The target was an acetyltransferase (GNAT) domain-containing protein from Demequina.

Target sequence: MTELVLRTDAAVTAAQYVEAVRLTAIASRMPLDSPEVIEAALAASDILVTAWDGDRLVGFLRAVTDFQLICYLQELGVVEGYQGAGVGLELQRLMRGMLGPRCKVRVSEAPSAAGYYARVGYRRHDRSWELLPGEPLG

Starting minibinder sequence: MDPRIEFIEKVAEKFPHPDLERAVEKLRDLIKTNPELSFKHASGLVINKAQQLKLIKPKDLKELKEEVKRVLKALR

In silico complex, binder last:
Amino acid sequence: MTELVLRTDAAVTAAQYVEAVRLTAIASRMPLDSPEVIEAALAASDILVTAWDGDRLVGFLRAVTDFQLICYLQELGVVEGYQGAGVGLELQRLMRGMLGPRCKVRVSEAPSAAGYYARVGYRRHDRSWELLPGEPLG
Amino acid sequence: MDPRIEFIEKVAEKFPHPDLERAVEKLRDLIKTNPELSFKHASGLVINKAQQLKLIKPKDLKELKEEVKRVLKALR
């Protein structure tokens, strides 16, 4: 059993984040060839909790929030080979402990993670809408 | 004395930056609305922000993490 260390205070470089994301199912959904975009997103994040195997980043949760009303979970990933040990749930527990008592958490479920959020206690939210980059408003 | 407030204000004072000050303001408000916020969470949030803003040198980070360990031990 690998013993992982969960951190609330770890810095993560864009390179470390990209390396970890590449080993998860969300790799195809992120601009991994644009490290400056990843670096800017990391710098703008309000919550970044991480899981480490020695010096290797093997789990991550990145969120944007006002802490009071809404927290949007941007990415939650556990590197292949480390899944099934409850790391993803523990990362979410750390996130929840950082939020005010009225703060909702919302996430868009990746198809590869179908059913996961329901199993860990999220309720389906049918009122979400999306405007894609380059699509006209109006 | 609230050790969460003392720590986050100490970090903001040591590494002056408008975005860090804004984050500390949000953390003060969070401590008010969630009085159960742990020292580990409060210190983690402020240290992480300062690191992502590239304000902390390796020597300073080591000192801050040692202080976090001391405070956590004292709170037990």

All structures and binding effects described here were predicted by computation, and none was measured.

## Variant 1: Leu37Phe

The starting design served as the first reference. Its Leu37, in the loop between helices 2 and 3, rested against target Met98 and was mutated to phenylalanine. Predicted affinity rose, and the variant became the reference.

Phe37 kept the Met98 contact, and its broader ring may have covered the methionine better. Binder Asn34 exchanged a hydrogen bond to the target Leu99 backbone for contact with Pro101. Binder Lys26 gained a hydrogen bond to the target Thr65 backbone, while binder Leu30 lost contact with Leu99.

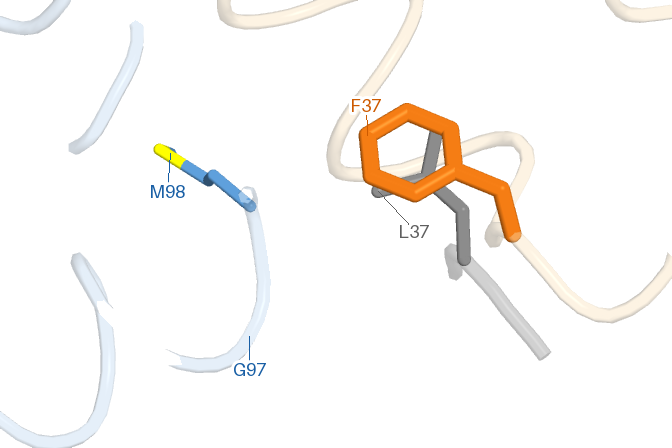
Leu37Phe near target Gly97 and Met98, with the old side chain gray, the new one orange and target residues blue. The close-ups each come from a single predicted structure, whose polar contacts are dashed; a bond that most other predictions lack is treated as absent in the text.

## Variant 2: Thr33Ala

Binder Thr33, in helix 2, lay against target Gln68 and hydrogen-bonded to it. Its mutation to alanine was predicted to destabilize the complex severely, so threonine stayed.

Ala33 only grazed Gln68, and binder Ile47 lost contact with target Asp9. Removing both the hydroxyl and part of the contact surface probably explained the decline.

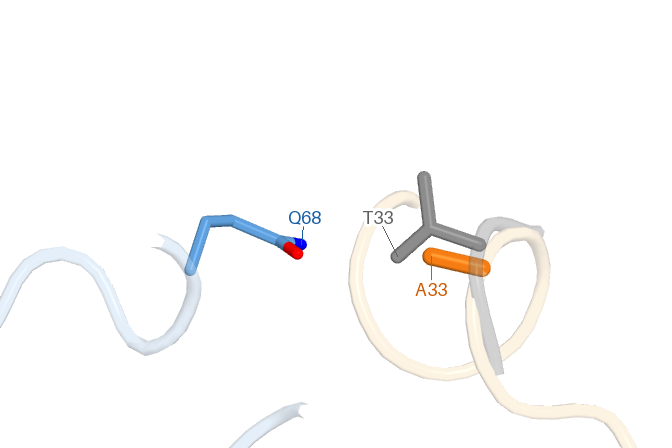
Thr33Ala beside target Gln68.

## Variant 3: Phe37Val and Lys65Leu

These mutations replaced the binder ring on target Met98 and a helix 4 lysine close to the like-charged target Arg7. The variant was far inferior by the score and was discarded.

Val37 lost Met98 and only brushed target Gly97, while Leu65 made marginal contact with target Arg7 and Asp9. The contacts of binder Lys26, Leu30 and Asn34 reverted to their starting pattern. Lost coverage of Met98 may have outweighed any relief of charge repulsion, but the mutations were not tested separately.

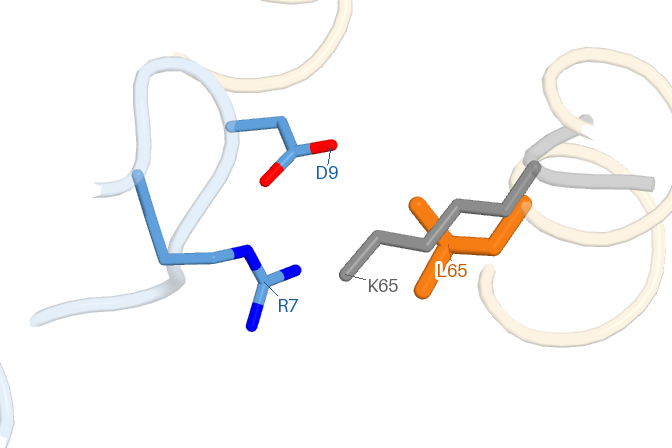
Lys65Leu near target Arg7 and Asp9.

## Variant 4: Leu45Asn

Binder Leu45, in helix 3, sat against target Ile47, Phe67 and Met98. With asparagine in its place, predicted affinity fell sharply, and the reference was kept.

Asn45 hydrogen-bonded to the target Asp46 backbone but gave up the hydrophobic contacts, and binder Asn48 gained contact with target Asp9. A small amide was probably a poor substitute for leucine on this nonpolar patch.

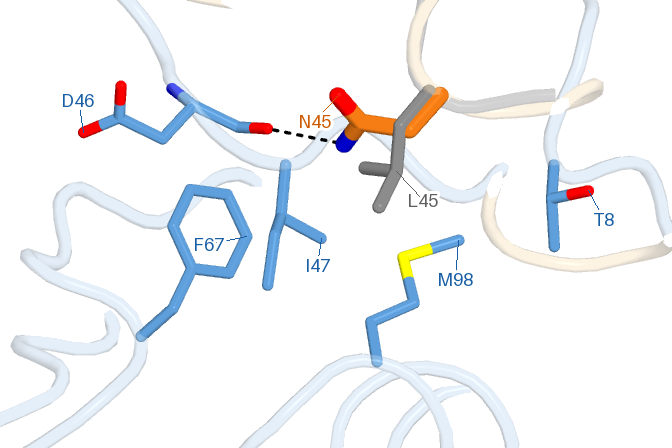
Leu45Asn with target Asp46, Ile47, Phe67 and Met98.

## Variant 5: His41Asn

Binder His41, in helix 3, hydrogen-bonded to the backbone of target Gly97 and lay against Gly97 and Met98. Mutation to asparagine left predicted affinity essentially unchanged, and histidine was retained.

Asn41 preserved the hydrogen bond and the Met98 contact, losing only the packing against Gly97. This suggested that the polar group mattered more here than the ring.

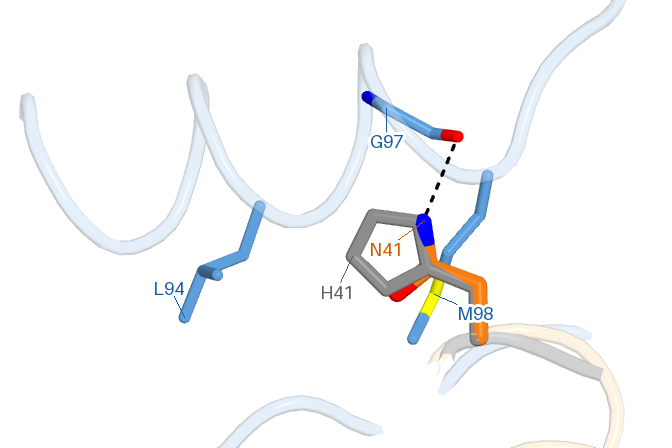
His41Asn near target Leu94, Gly97 and Met98.

## Variant 6: Gly44His

Binder Gly44, in helix 3, made only slight contact with the target loop residues Thr8 and Asp9. Histidine at this position was predicted to stabilize the complex and was carried into the reference.

His44 rested against both residues and hydrogen-bonded to Thr8, apparently filling space that glycine had left empty. Binder Lys65 also formed a salt bridge with Asp9, which binder Ile47 no longer contacted.

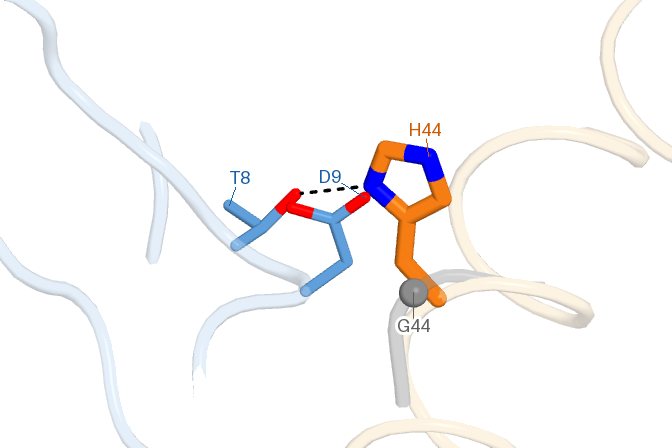
Gly44His beside target Thr8 and Asp9.

## Variant 7: His44Phe and Asn48Leu

In the reference, binder His44 engaged target Thr8 and Asp9, and Asn48, a helical turn away, hydrogen-bonded to the target Ala10 backbone. Mutating both gave a variant that was much inferior by the score, and neither change was kept.

The binder could not be placed reliably on the target. Neither new side chain could form hydrogen bonds, which plausibly suited this polar loop poorly, although the individual effects remained unknown.

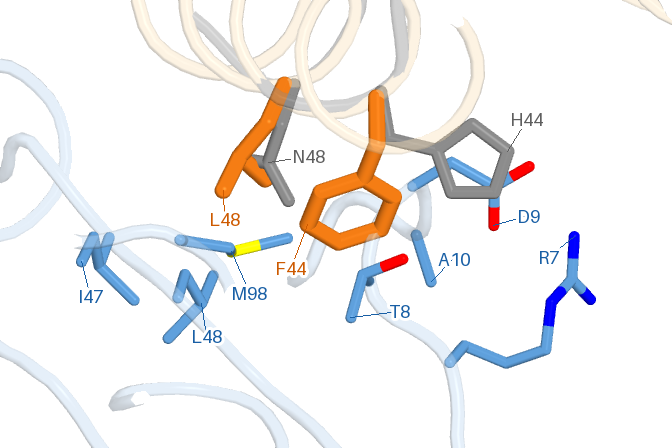
His44Phe and Asn48Leu overlaid on the reference pose, near target Thr8, Asp9 and Ala10.

## Variant 8: Gln52Val

Binder Gln52, in helix 3, lay against target Leu42 and was changed to valine. A steep fall in predicted affinity followed, leaving the reference unchanged.

No dependable binding geometry emerged. Valine is short, branches close to the backbone and has a low helix propensity, so it may have fallen short of Leu42 or disturbed the helix.

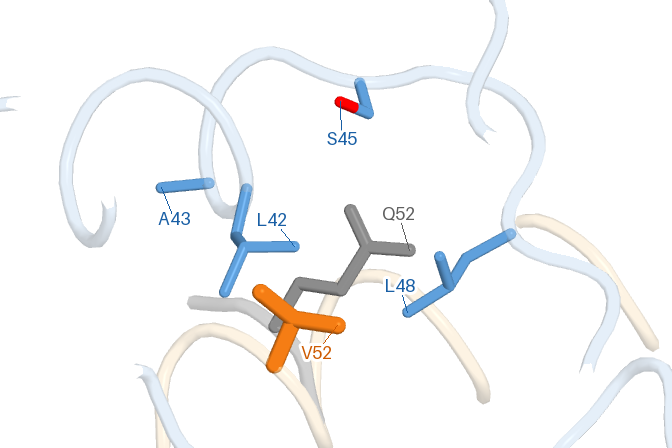
Gln52Val near target Leu42, Ala43 and Leu48.

## Variant 9: Phe37Asn and His44Asn

Asparagine replaced both binder Phe37, which covered target Met98, and His44, which engaged target Thr8 and Asp9. The pair was predicted to destabilize the complex strongly and was rejected.

Asn37 made no persistent target contact. Asn44 kept the Thr8 hydrogen bond and the Asp9 contact but no longer packed against Thr8. Among other shifts, binder Asn34 lost target Pro101, and binder Gln52 gained a hydrogen bond to the target Val12 backbone. As in variant 3, uncovering Met98 was a plausible cause, though not an isolated one.

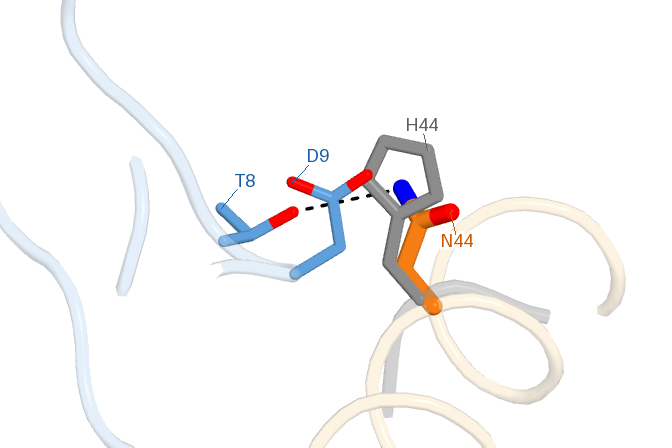
His44Asn beside target Thr8 and Asp9.

## Variant 10: Leu30Glu and Leu45Met

Binder Leu30, in helix 2, and Leu45 both contacted target Phe67, and Leu45 also reached Met98. When both were mutated, predicted affinity dropped substantially, so the leucines stayed.

The modelled arrangement was too uncertain to assign contacts. Glutamate would have brought a charge next to a hydrophobic patch, perhaps the more disruptive change, but a cost from methionine could not be excluded.

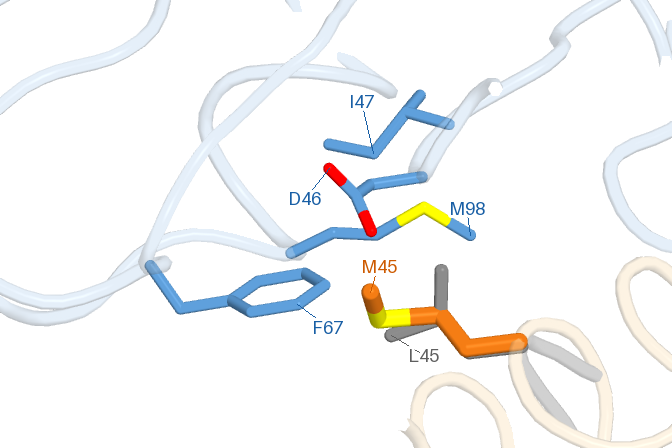
Leu45Met overlaid on the reference pose, with target Ile47, Phe67 and Met98.

## Variant 11: Leu27Ser

Binder Leu27, in helix 2, only skimmed target Phe67. The serine variant was far inferior by the score and was set aside.

Its position on the target was poorly defined. The slight original contact did not explain so large an effect, and Leu27 may instead have supported the binder's own fold.

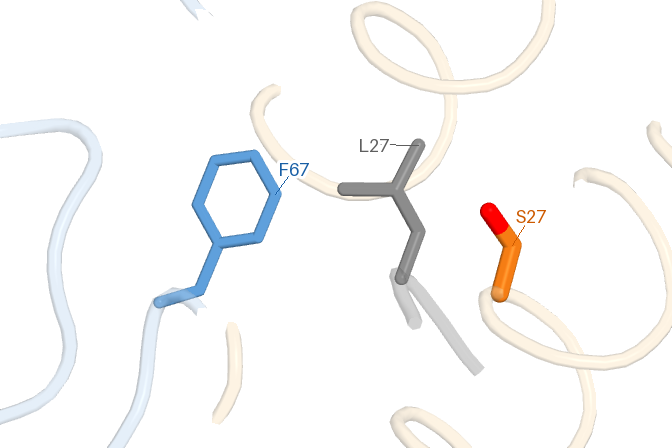
Leu27Ser near target Phe67.

## Variant 12: Asn48Gln

This mutation added a methylene group to the binder amide that hydrogen-bonded to the target Ala10 backbone. Predicted affinity rose, and Gln48 entered the reference.

The longer side chain hydrogen-bonded to the backbones of target Thr8, Ala10 and Leu48 and lay against target Asp9, Ala10 and Leu48. Binder Gln52 gained a hydrogen bond to the target Val12 backbone and contact with Ala43, while binder Lys65 lost its salt bridge. The extra reach probably let the amide bridge the target's loop and neighbouring strand.

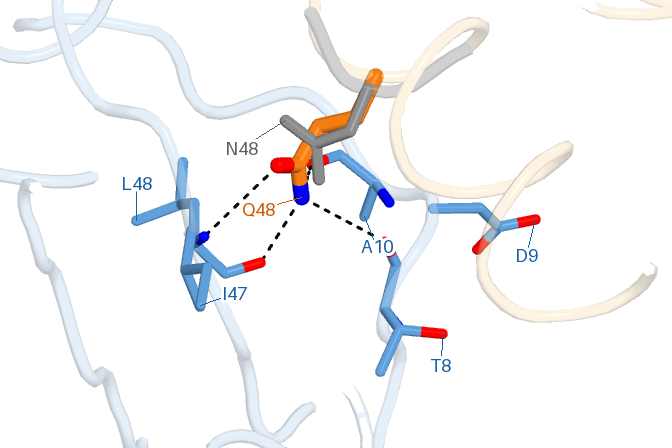
Asn48Gln among target Thr8, Asp9, Ala10 and Leu48.

## Variant 13: Thr33Ile and Lys49Tyr

Binder Thr33 hydrogen-bonded to target Gln68, and Lys49, in helix 3, to the backbones of target Ala43 and Ser45. Together, the mutations were predicted to destabilize the complex greatly, and both were dropped.

No trustworthy pose was obtained. Isoleucine lacked the threonine hydroxyl, and tyrosine was unlikely to reproduce the bonding of the lysine amine. Either loss could have been responsible.

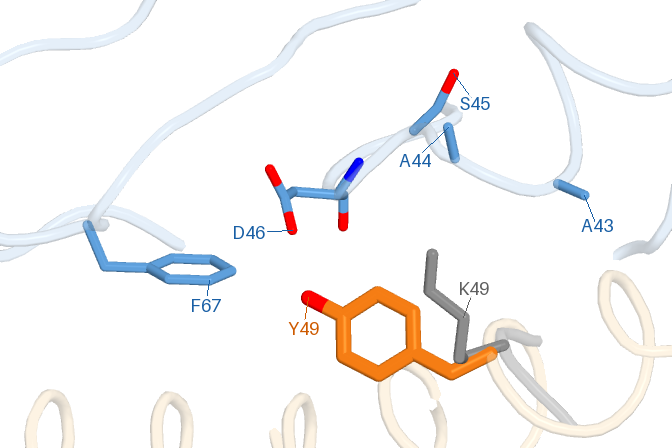
Lys49Tyr overlaid on the reference pose, near target Ala43, Ser45 and Asp46.

## Variant 14: Leu53Asp

Binder Leu53, at the end of helix 3, had only a glancing contact with target Ala43. Aspartate there caused a large fall in predicted affinity and was not adopted.

The binder's placement became uncertain, which the lost contact alone did not explain. A charge at this position may have disrupted the binder's hydrophobic core or been repelled by nearby acidic target residues.

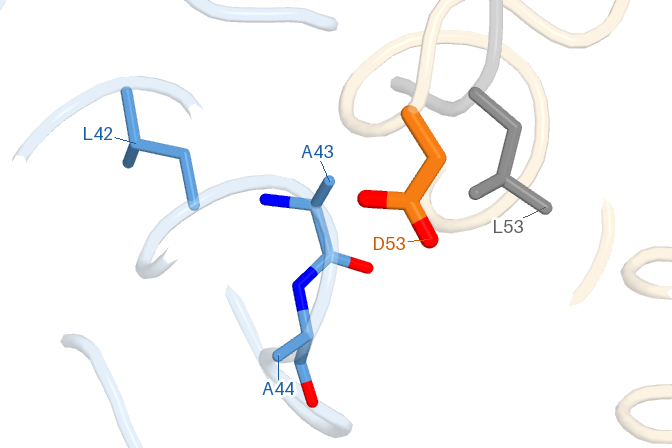
Leu53Asp overlaid on the reference pose, near target Leu42, Ala43 and Ala44.

## Variant 15: Lys49Met

Binder Lys49, the hydrogen-bond donor to the target Ala43 and Ser45 backbones, was now mutated alone. By the score, methionine was greatly inferior, so lysine remained.

Again the complex could not be modelled with confidence. Methionine approximates lysine's shape without its charged amine, which pointed to that amine as an anchor for the carbonyls at the end of a target helix. The same loss could have affected variant 13.

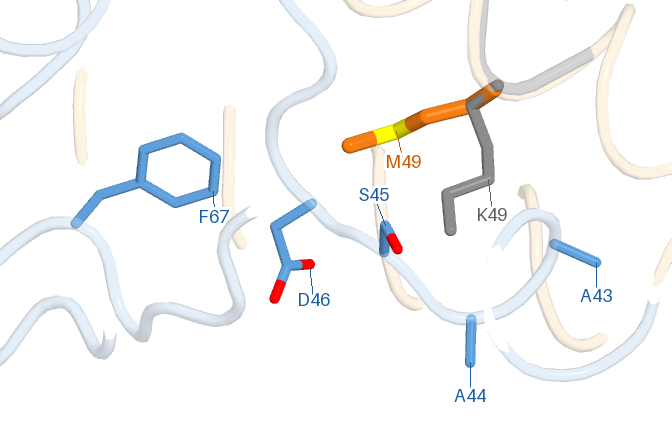
Lys49Met overlaid on the reference pose, near target Ala43, Ser45 and Asp46.

## Variant 16: Asp29Asn and Gln52Met

Binder Asp29, in helix 2, lightly touched target Gln68. Binder Gln52 contacted target Ala11, Leu42 and Ala43 and hydrogen-bonded to the Val12 backbone. The two mutations were predicted to stabilize the complex, and both joined the reference.

Asn29 remained peripheral. Met52 gave up the hydrogen bond and the Ala43 contact but nestled against target Ala11, Val12, Leu42 and Leu48. A long, flexible, nonpolar side chain plausibly fitted this patch better than glutamine or the short valine, although removing the charge at position 29 may also have contributed.

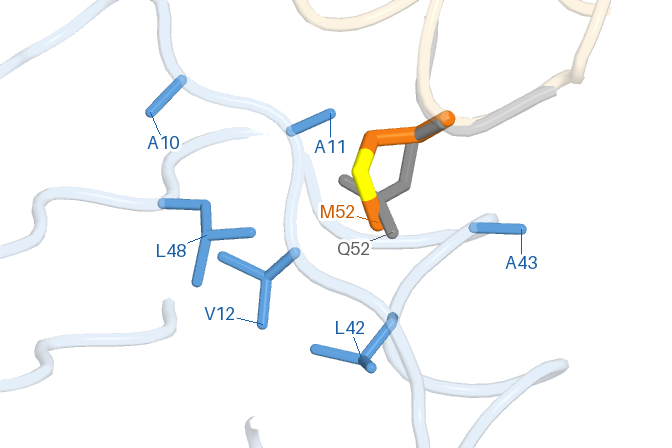
Gln52Met among target Ala11, Val12, Leu42 and Leu48.

## Variant 17: Gln51Glu

Binder Gln51, in helix 3, hydrogen-bonded to the target Asp9 backbone and rested against Ala11. Predicted affinity fell with glutamate, and glutamine was kept.

Glu51 retained the Ala11 contact but lost the hydrogen bond. The likely reason was that a carboxylate cannot donate to a backbone carbonyl, and its charge may also have been repelled by Asp9.

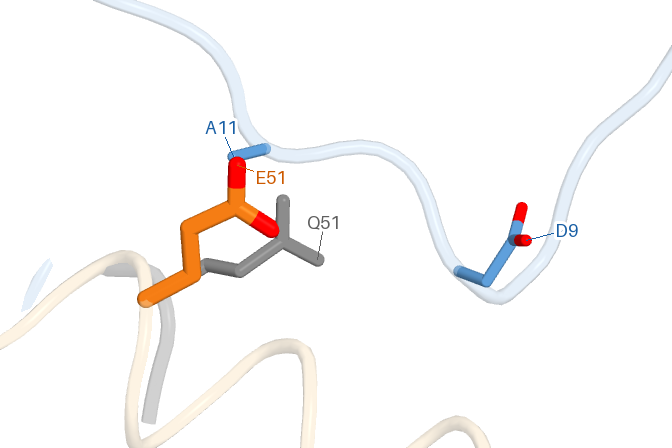
Gln51Glu beside target Asp9 and Ala11.

## Final design and target preferences

Variant 16 was the best design overall, carrying Asp29Asn, Leu37Phe, Gly44His, Asn48Gln and Gln52Met. It was far superior to the starting design by the score, and its interface was predicted with confidence.

Final sequence: MDPRIEFIEKVAEKFPHPDLERAVEKLRNLIKTNPEFSFKHASHLVIQKAQMLKLIKPKDLKELKEEVKRVLKALR

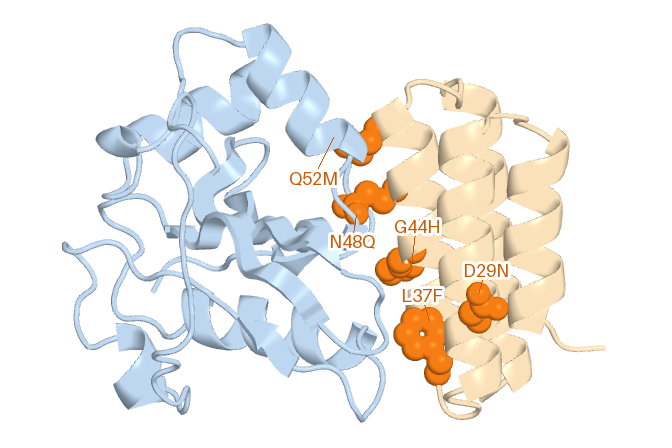
The final complex, with the target pale blue, the binder pale orange and side chains that differ from the start as orange spheres.

The predictions favored hydrophobic coverage of target Phe67 and Met98 by binder Leu30, Phe37 and Leu45, with a long nonpolar residue at position 52 against target Val12, Leu42 and Leu48. Along the target loop from Thr8 to Ala11, they favored hydrogen-bonding side chains with enough reach: binder His44, Gln48 and Gln51. The other favored polar anchors were binder Thr33 for target Gln68, Lys49 for the target Ala43 and Ser45 backbones, and histidine or asparagine at position 41 for the target Gly97 backbone. Salt bridges from binder Lys26 and Lys54 to target Asp46 and Glu39 were also modelled, but neither lysine was mutated.

The predictions disfavored shortening the binder's hydrophobic contact residues or making them polar, removing its hydrogen-bond donors without compensating packing, and placing an acid at position 51 near target Asp9. They also argued against polar replacements for binder Leu27 and Leu53, even though these residues hardly contacted the target.